Designing a minibinder against an HTH LytTR-type domain-containing protein

The target is an HTH LytTR-type domain-containing protein from Paenibacillus.

Target sequence: MQLSVTRDVEGKSGFCSVSIDDIVFIEFDRILNRLYVHTIDNIYYTMGTLKYFVEGLNGCGYDFRLVDRNNAVHLLKIKRLDQKHKIAYFEEEISKKSKRCTIAYRNFDEVVTILEKLNQPVVIA

Starting binder sequence: GRRAEFDELYGELEAAFEVLKRRAGRQTRDERFEYYAAINVLEEAFRKLAARNPGLSFDFDRLPDATPDDLDELEAAIREIRRAVQ

Predicted complex (target, then binder):
Amino acid sequence: MQLSVTRDVEGKSGFCSVSIDDIVFIEFDRILNRLYVHTIDNIYYTMGTLKYFVEGLNGCGYDFRLVDRNNAVHLLKIKRLDQKHKIAYFEEEISKKSKRCTIAYRNFDEVVTILEKLNQPVVIA
Amino acid sequence: GRRAEFDELYGELEAAFEVLKRRAGRQTRDERFEYYAAINVLEEAFRKLAARNPGLSFDFDRLPDATPDDLDELEAAIREIRRAVQ
């Protein structure tokens, strides 16, 4: 399934499509009023609310979850969790360029529990 | 011992608070990430230190959109932890 997005925050590049299977997390920027759609290698832009997109994507059978005020993660894309800083990574071996997002303190243990119930292999460090 | 563990955890709390002060308000995406990560470190340290003093608390849900007054209230709560332990 595909999502219609832009390659720039203002939309001047026109619409393109991103596979939902490539999305690792979605981030809301309240200053620019934009959703940032993150893949491993790229960032794309669209309009809307995190709640609307999470509900819509999950209605199509995906597992996205709001994990803090501005982040929704694609649960089955999480490969590594930083326990001290409550950070999700989407690659097992990480570098400075690796995509990452925070998980709110109160949500972290729940995310770990959900990933365990889903049998998602995750490196916790 | 116990004094050294307090000093380490309290130092971590203060260091996280300094990040919040530095990054509050004006944030690029990387600065916003650093800010939210610091909230998590601060909240864990605060809760560990306050566990022995149930009257010490703070509403950490205020921190993503913290005003200068919110940060002043947090600073006061952090100082109260030291007084309550000492």

Every structure here, and every gain, loss or lack of change in binding, is a computational estimate rather than a measurement.

Q: True or false: in the starting binder, Asn40 to Arg with Asp61 to Asn is predicted to favor binding.

A: False; predicted binding is far worse, and the start remains the running best. Binder Asn40, in helix 2, hydrogen-bonds to the backbone of target His85, Ile103 and Tyr105, while loop residue Asp61 pairs with target Arg106. The new design cannot be placed reliably, but arginine is plausibly too long for Asn40's site.

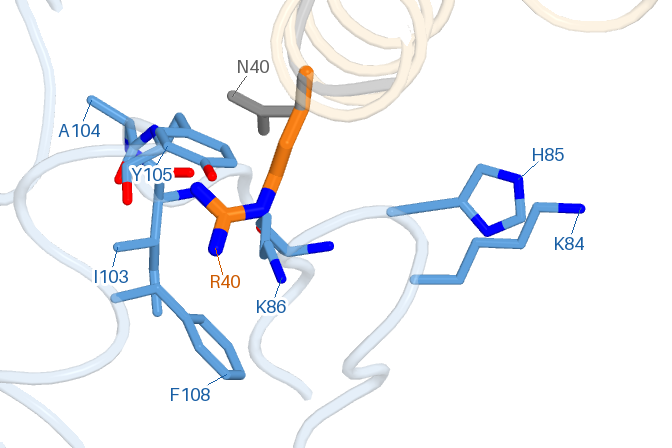
Asn40 to Arg, laid onto the earlier pose near target His85, Ile103 and Tyr105, with the old side chain gray, the new one orange and target residues blue. The close-ups each come from a single predicted structure, whose polar contacts are dashed; the description keeps to bonds found in a majority of the models.

Q: In the model, do Arg29 to His and Arg32 to Lys tighten or loosen the complex?

A: They loosen it greatly. In binder helix 2, His29 trades arginine's salt bridge to target Glu27 for a hydrogen bond and loses the bond to target His38. Lys32 keeps the bridges to target Glu27 and Asp29. These modest shifts do not clearly explain so large a drop.

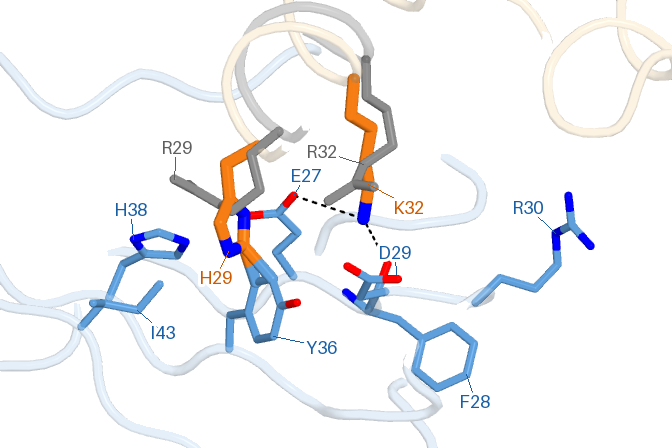
Arg29 to His and Arg32 to Lys near target Glu27, Asp29 and His38.

Q: Is predicted binding lost with Phe33 to Tyr, Tyr36 to Gln and Glu43 to Asp?

A: Yes, it declines steeply, leaving no dependable bound structure. Among the original helix 2 residues, Phe33 lies against target Ile87 and Arg100 through Thr102, Tyr36 hydrogen-bonds to target Asn70, and Glu43 rests on target Tyr105. More polar or shorter side chains may spoil this fit.

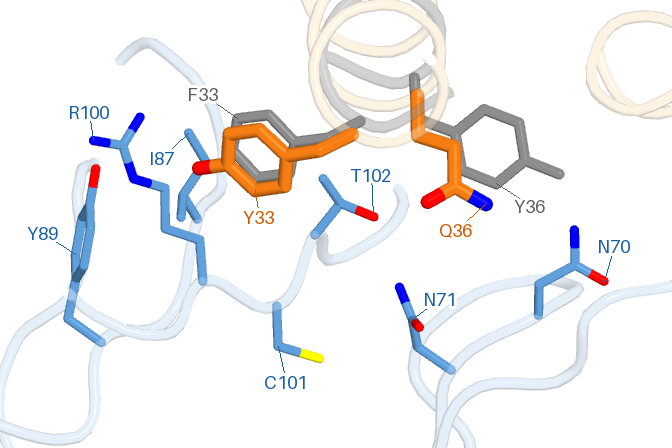
Phe33 to Tyr and Tyr36 to Gln near target Asn70, Ile87 and Thr102.

Q: How would you characterise the impact of Val41 to Tyr and Glu43 to Met on the modelled bound state?

A: It is severely destabilised. In the running best, these helix 2 positions touch target His85 and Tyr105, respectively. Added bulk or lost charge could be responsible, but the new arrangement is too uncertain to tell.

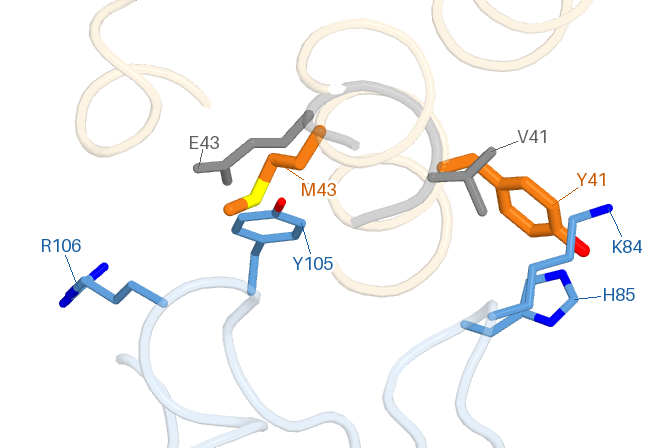
Val41 to Tyr and Glu43 to Met, laid onto the earlier pose near target His85 and Tyr105.

Q: True or false: Arg47 to Glu, Asp65 to Glu and Leu74 to Ala are expected to favor binding.

A: True, and all three enter the running best. Binder Glu47 still lies against target Tyr105. In the loop, the longer Glu65 keeps the salt bridge to target Arg30, exchanges the one to Arg69 for packing, and hydrogen-bonds to Asn70. Position 74, in helix 3, has no lasting target contact either way. The extra reach may help, though no replacement can be credited alone.

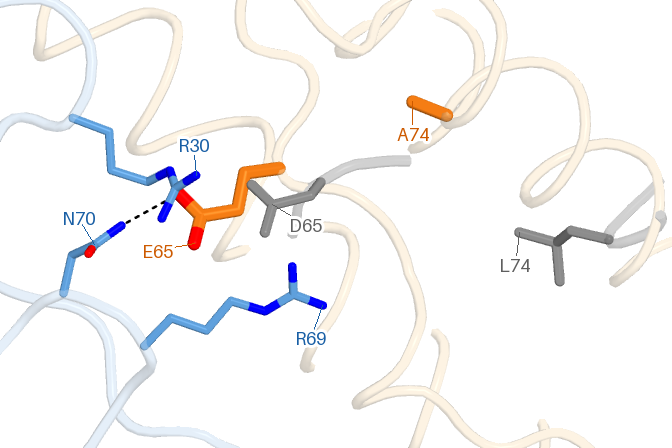
Asp65 to Glu and Leu74 to Ala, with target Arg30, Arg69 and Asn70.

Q: Do Asp7 to Arg, Tyr36 to Leu and Ala84 to Leu tighten or loosen the computed complex?

A: They loosen it markedly. Binder Leu36 still meets target Thr102 but loses tyrosine's packing against Arg69 and hydrogen bond to Asn70. That is the likeliest cause, since positions 7 and 84, in helices 1 and 3, lie outside the interface.

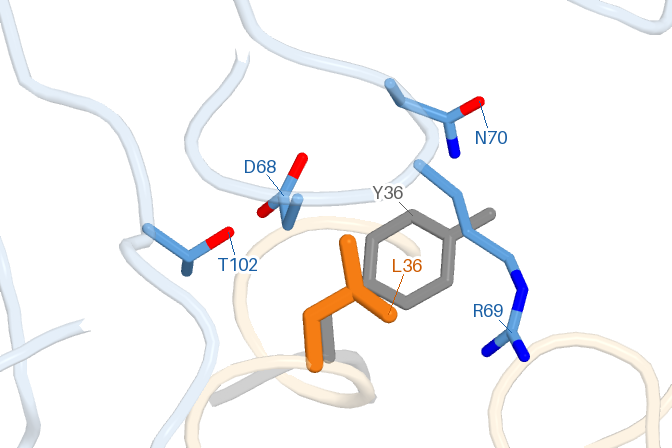
Tyr36 to Leu near target Arg69, Asn70 and Thr102.

Q: Is predicted binding lost with Ala24 to Gly and Ala37 to Lys?

A: No, it's gained, and both replacements join the running best. In helix 2, Ala37 only grazes target Thr102, whereas the longer lysine settles against target His85. Binder Gly24, in a loop, brushes target Ile31, and binder Asp59 gains a salt bridge to target Arg106. Added packing and loop flexibility may both contribute.

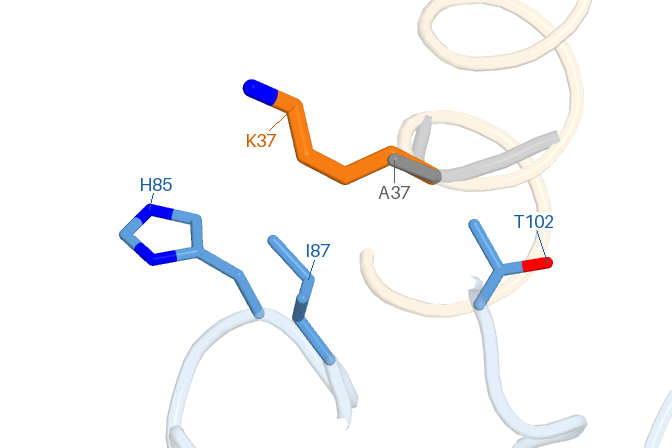
Ala37 to Lys near target His85, Ile87 and Thr102.

Q: How do Arg2 to Ala, Gly11 to Ala and Arg79 to Glu affect the modelled bound state?

A: It is essentially unaltered, and the running best stands. These positions in helices 1 and 3 make no persistent target contact before or after, which probably explains the tolerance.

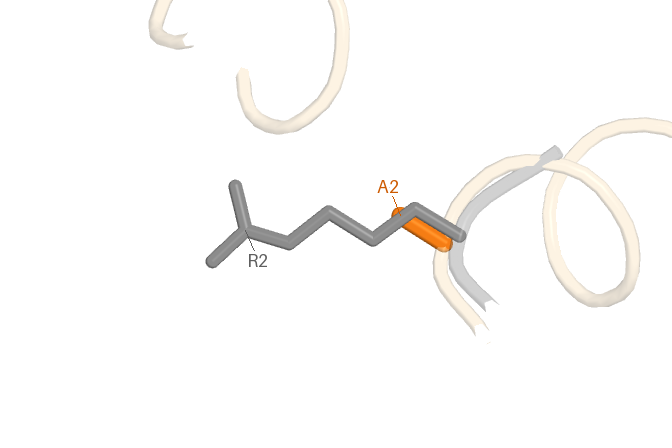
Arg2 to Ala, with no target residue close enough to draw.

Q: True or false: relative to the running best, Glu43 to Ala with Glu65 to Asn is predicted to favor binding.

A: False; the prediction strongly disfavors it. Binder Ala43 still touches target Tyr105 but cannot form glutamate's salt bridge to Arg106. Binder Asn65 keeps the hydrogen bond to target Asn70 and adds contacts with Arg30. Removing two acids beside the target's arginines may be the cost.

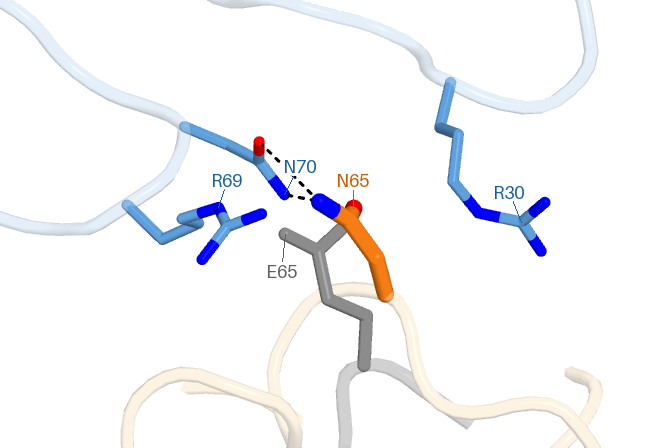
Glu65 to Asn near target Arg30, Arg69 and Asn70.

Q: In the model, do Tyr36 to Phe and Glu65 to Asp tighten or loosen the complex?

A: They loosen it substantially. Lacking a hydroxyl, binder Phe36 touches target Asn70 without hydrogen-bonding to it, and loses contact with Arg69. Binder Asp65 retains its own bond to target Asn70. The hydroxyl may matter, but the shortened acid could share the blame.

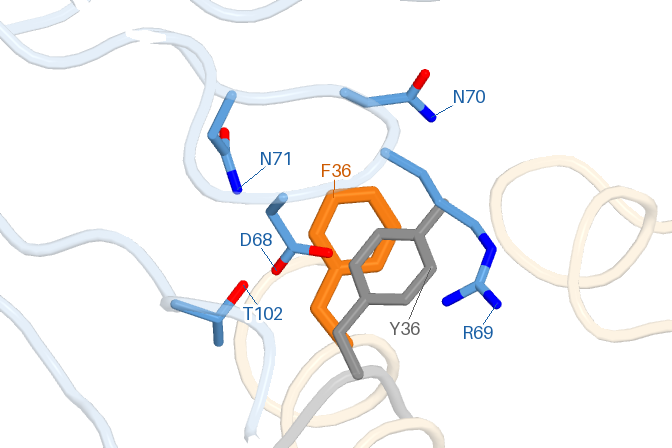
Tyr36 to Phe near target Arg69, Asn70 and Thr102.

Q: Is computed binding lost with Arg29 to His, Phe33 to Leu and Val41 to Ala?

A: Yes, it falls sharply. Binder Leu33 keeps only target Arg100 from phenylalanine's broad patch, and binder Ala41 no longer reaches target His85. Binder His29 hydrogen-bonds to target Glu27 in place of the salt bridge. Thinner packing along helix 2 is a reasonable explanation.

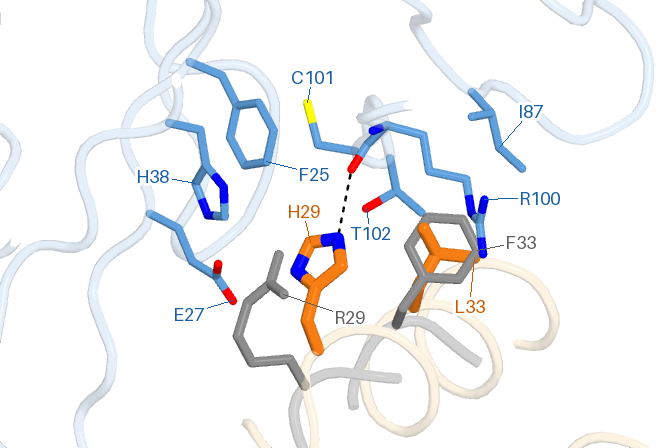
Arg29 to His and Phe33 to Leu near target Glu27, Ile87 and Arg100.

Q: How would you characterise the predicted effect of Tyr36 to Leu and Phe60 to Pro on the bound state?

A: It is strongly destabilised. Binder Leu36 merely skims target Thr102, leaving Arg69 and Asn70 behind. The loop's backbone hydrogen bond from position 60 to target Arg69 also disappears, perhaps because proline constrains the backbone and lacks an amide hydrogen.

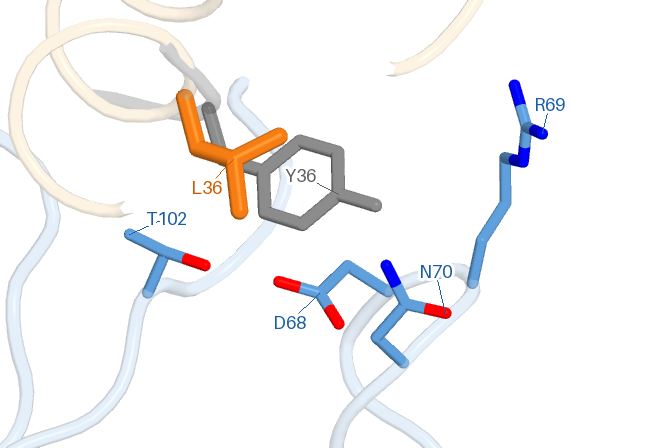
Tyr36 to Leu beside target Asp68, Arg69, Asn70 and Thr102.

Q: True or false: Asn40 to Val with Pro68 to Ala is expected to favor binding.

A: False; predicted binding is much poorer, with no trustworthy placement. Valine's side chain cannot reproduce binder Asn40's hydrogen bonds to target Asp68 and the Ile103 backbone. Alanine may also weaken the loop contact that Pro68 makes with target Ile31.

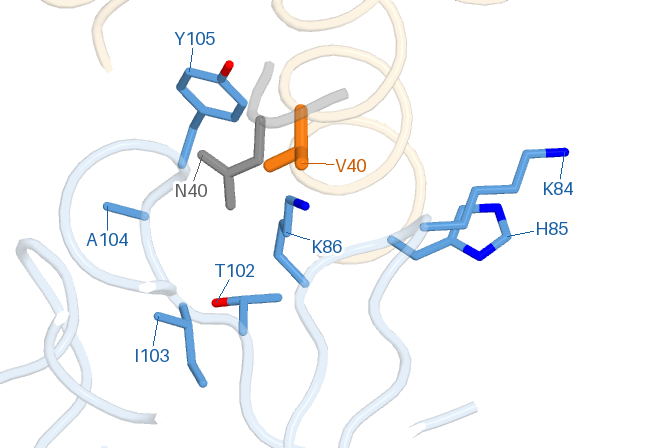
Asn40 to Val near target Lys86, Ile103 and Ala104.

Q: Do Lys37 to Ala, Pro64 to Ala and Glu65 to Asp tighten or loosen the modelled complex?

A: They loosen it greatly. Binder Ala37 gives up target His85, while binder Ala64 rests against target Arg69. Binder Asp65 forms salt bridges with target Arg30 and Arg69 but loses Asn70. The new charge pairs apparently cannot offset reversing two earlier replacements.

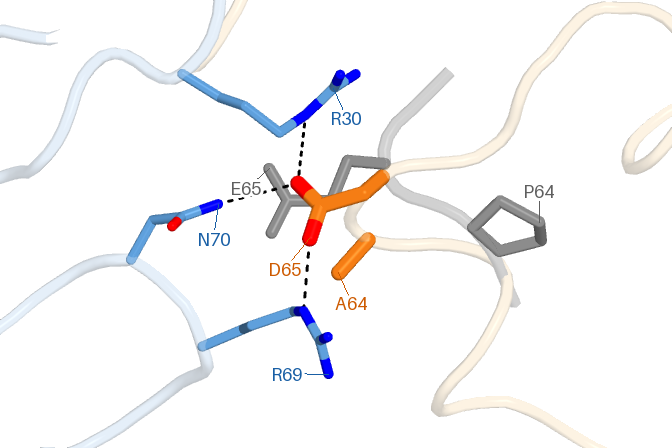
Glu65 to Asp and Pro64 to Ala near target Arg30, Arg69 and Asn70.

Q: Is predicted binding lost with Phe33 to Gln and Tyr36 to Glu?

A: Yes, it declines heavily, and the binder's position becomes uncertain. Both original rings lie against target Thr102 and nearby residues. Flexible polar side chains probably cannot cover that surface as well.

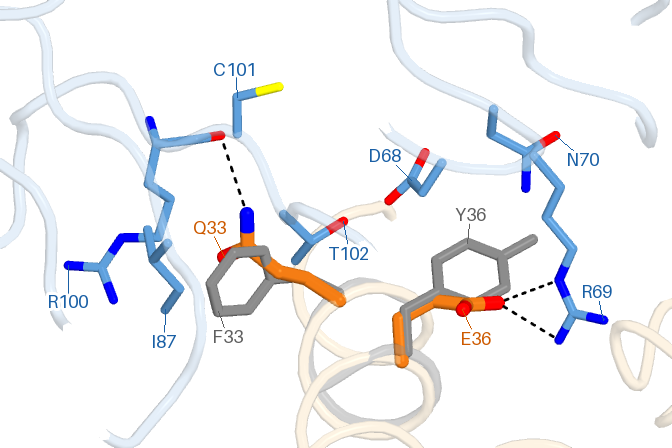
Phe33 to Gln and Tyr36 to Glu near target Asn70, Ile87 and Thr102.

Q: What is the impact of Arg29 to Ser, Asp61 to Arg and Glu65 to Tyr on the computed bound state?

A: It is about the same, so the running best stays. Binder Ser29 keeps only a hydrogen bond to target Glu27, and binder positions 59 and 61 lose their salt bridges to target Arg106. Binder Tyr65 spreads across target Arg30, Arg69 and Asn70 and bonds to the Arg69 backbone. Either this compensates, or the lost bridges matter little.

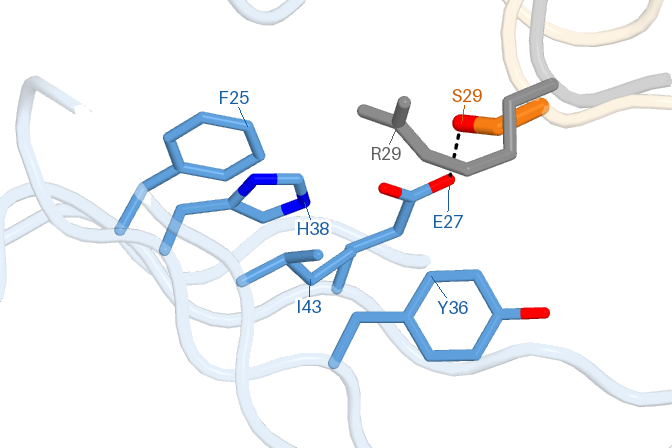
Arg29 to Ser near target Glu27, Tyr36 and His38.

Q: True or false: Asn40 to Leu with Thr67 to Ile is predicted to favor binding.

A: False; the model strongly disfavors it and finds no convincing arrangement. Leucine is close to asparagine in size but cannot hydrogen-bond to target Asp68 or Ile103, suggesting that binder position 40 needs polarity. Changing loop residue Thr67, which touches target Ile31, may also contribute.

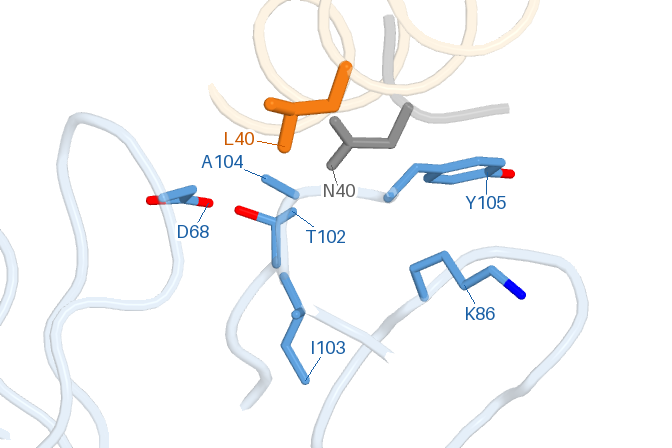
Asn40 to Leu near target Asp68, Lys86 and Ile103.

Q: In the model, do Gly24 to Leu and Glu44 to Leu tighten or loosen the complex?

A: They loosen it drastically, leaving its geometry unresolved. Binder Glu44, in helix 2, pairs with target Lys86 and leans on Tyr105, and leucine cannot supply that charge. Replacing Gly24 might also strain the binder loop beside target Ile31.

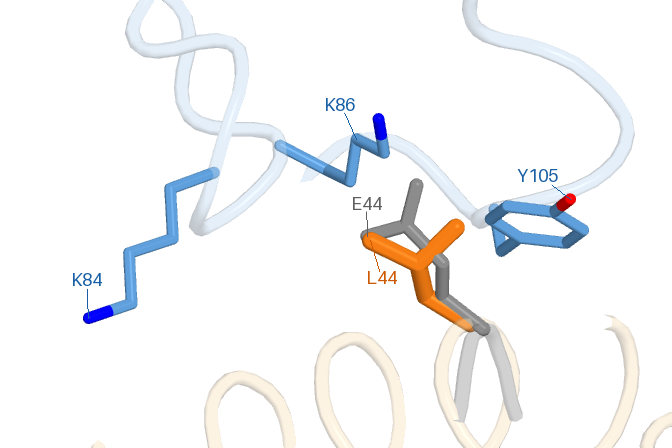
Glu44 to Leu near target Lys84, Lys86 and Tyr105.

The best design overall carries Ala24 to Gly, Ala37 to Lys, Arg47 to Glu, Asp65 to Glu and Leu74 to Ala. It is predicted to bind far better than the start, with a confidently modelled interface.

Final binder sequence: GRRAEFDELYGELEAAFEVLKRRGGRQTRDERFEYYKAINVLEEAFEKLAARNPGLSFDFDRLPEATPDDLDEAEAAIREIRRAVQ

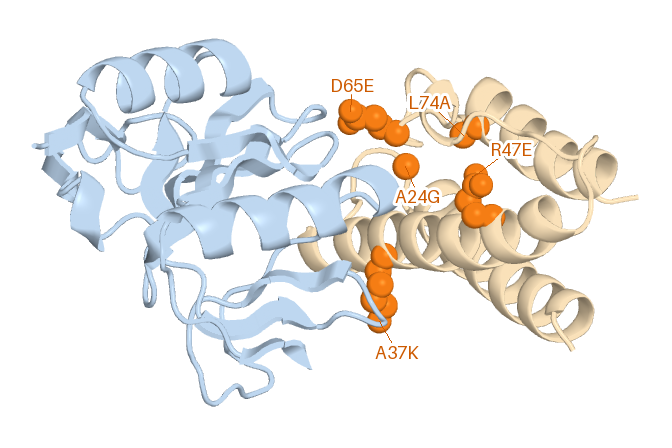
The whole final complex, with the target pale blue, the binder pale orange and side chains that differ from the start as orange spheres.

The predictions favor an interface carried by binder helix 2, although each preference is inferred from grouped replacements. They point to phenylalanine at 33 against target Ile87 and Thr102, tyrosine at 36 bonding to target Asn70, and asparagine at 40 bonding to target Asp68 and the Ile103 backbone. Binder Lys37 and Val41 cover target His85, while glutamates at 43, 44 and 47 surround target Tyr105, the first two pairing with target Arg106 and Lys86.

In the following binder loop, the predictions favor a backbone that can bond to target Arg69, and a larger side chain at 65, glutamate or possibly tyrosine, beside target Asn70. The salt bridges of binder Arg29 and Asp61 appear negotiable, at least alongside Tyr65. The replacements to avoid are those that remove the rings at 33 and 36, put a bulky or nonpolar residue at 40, or strip the charge from 43 or 44.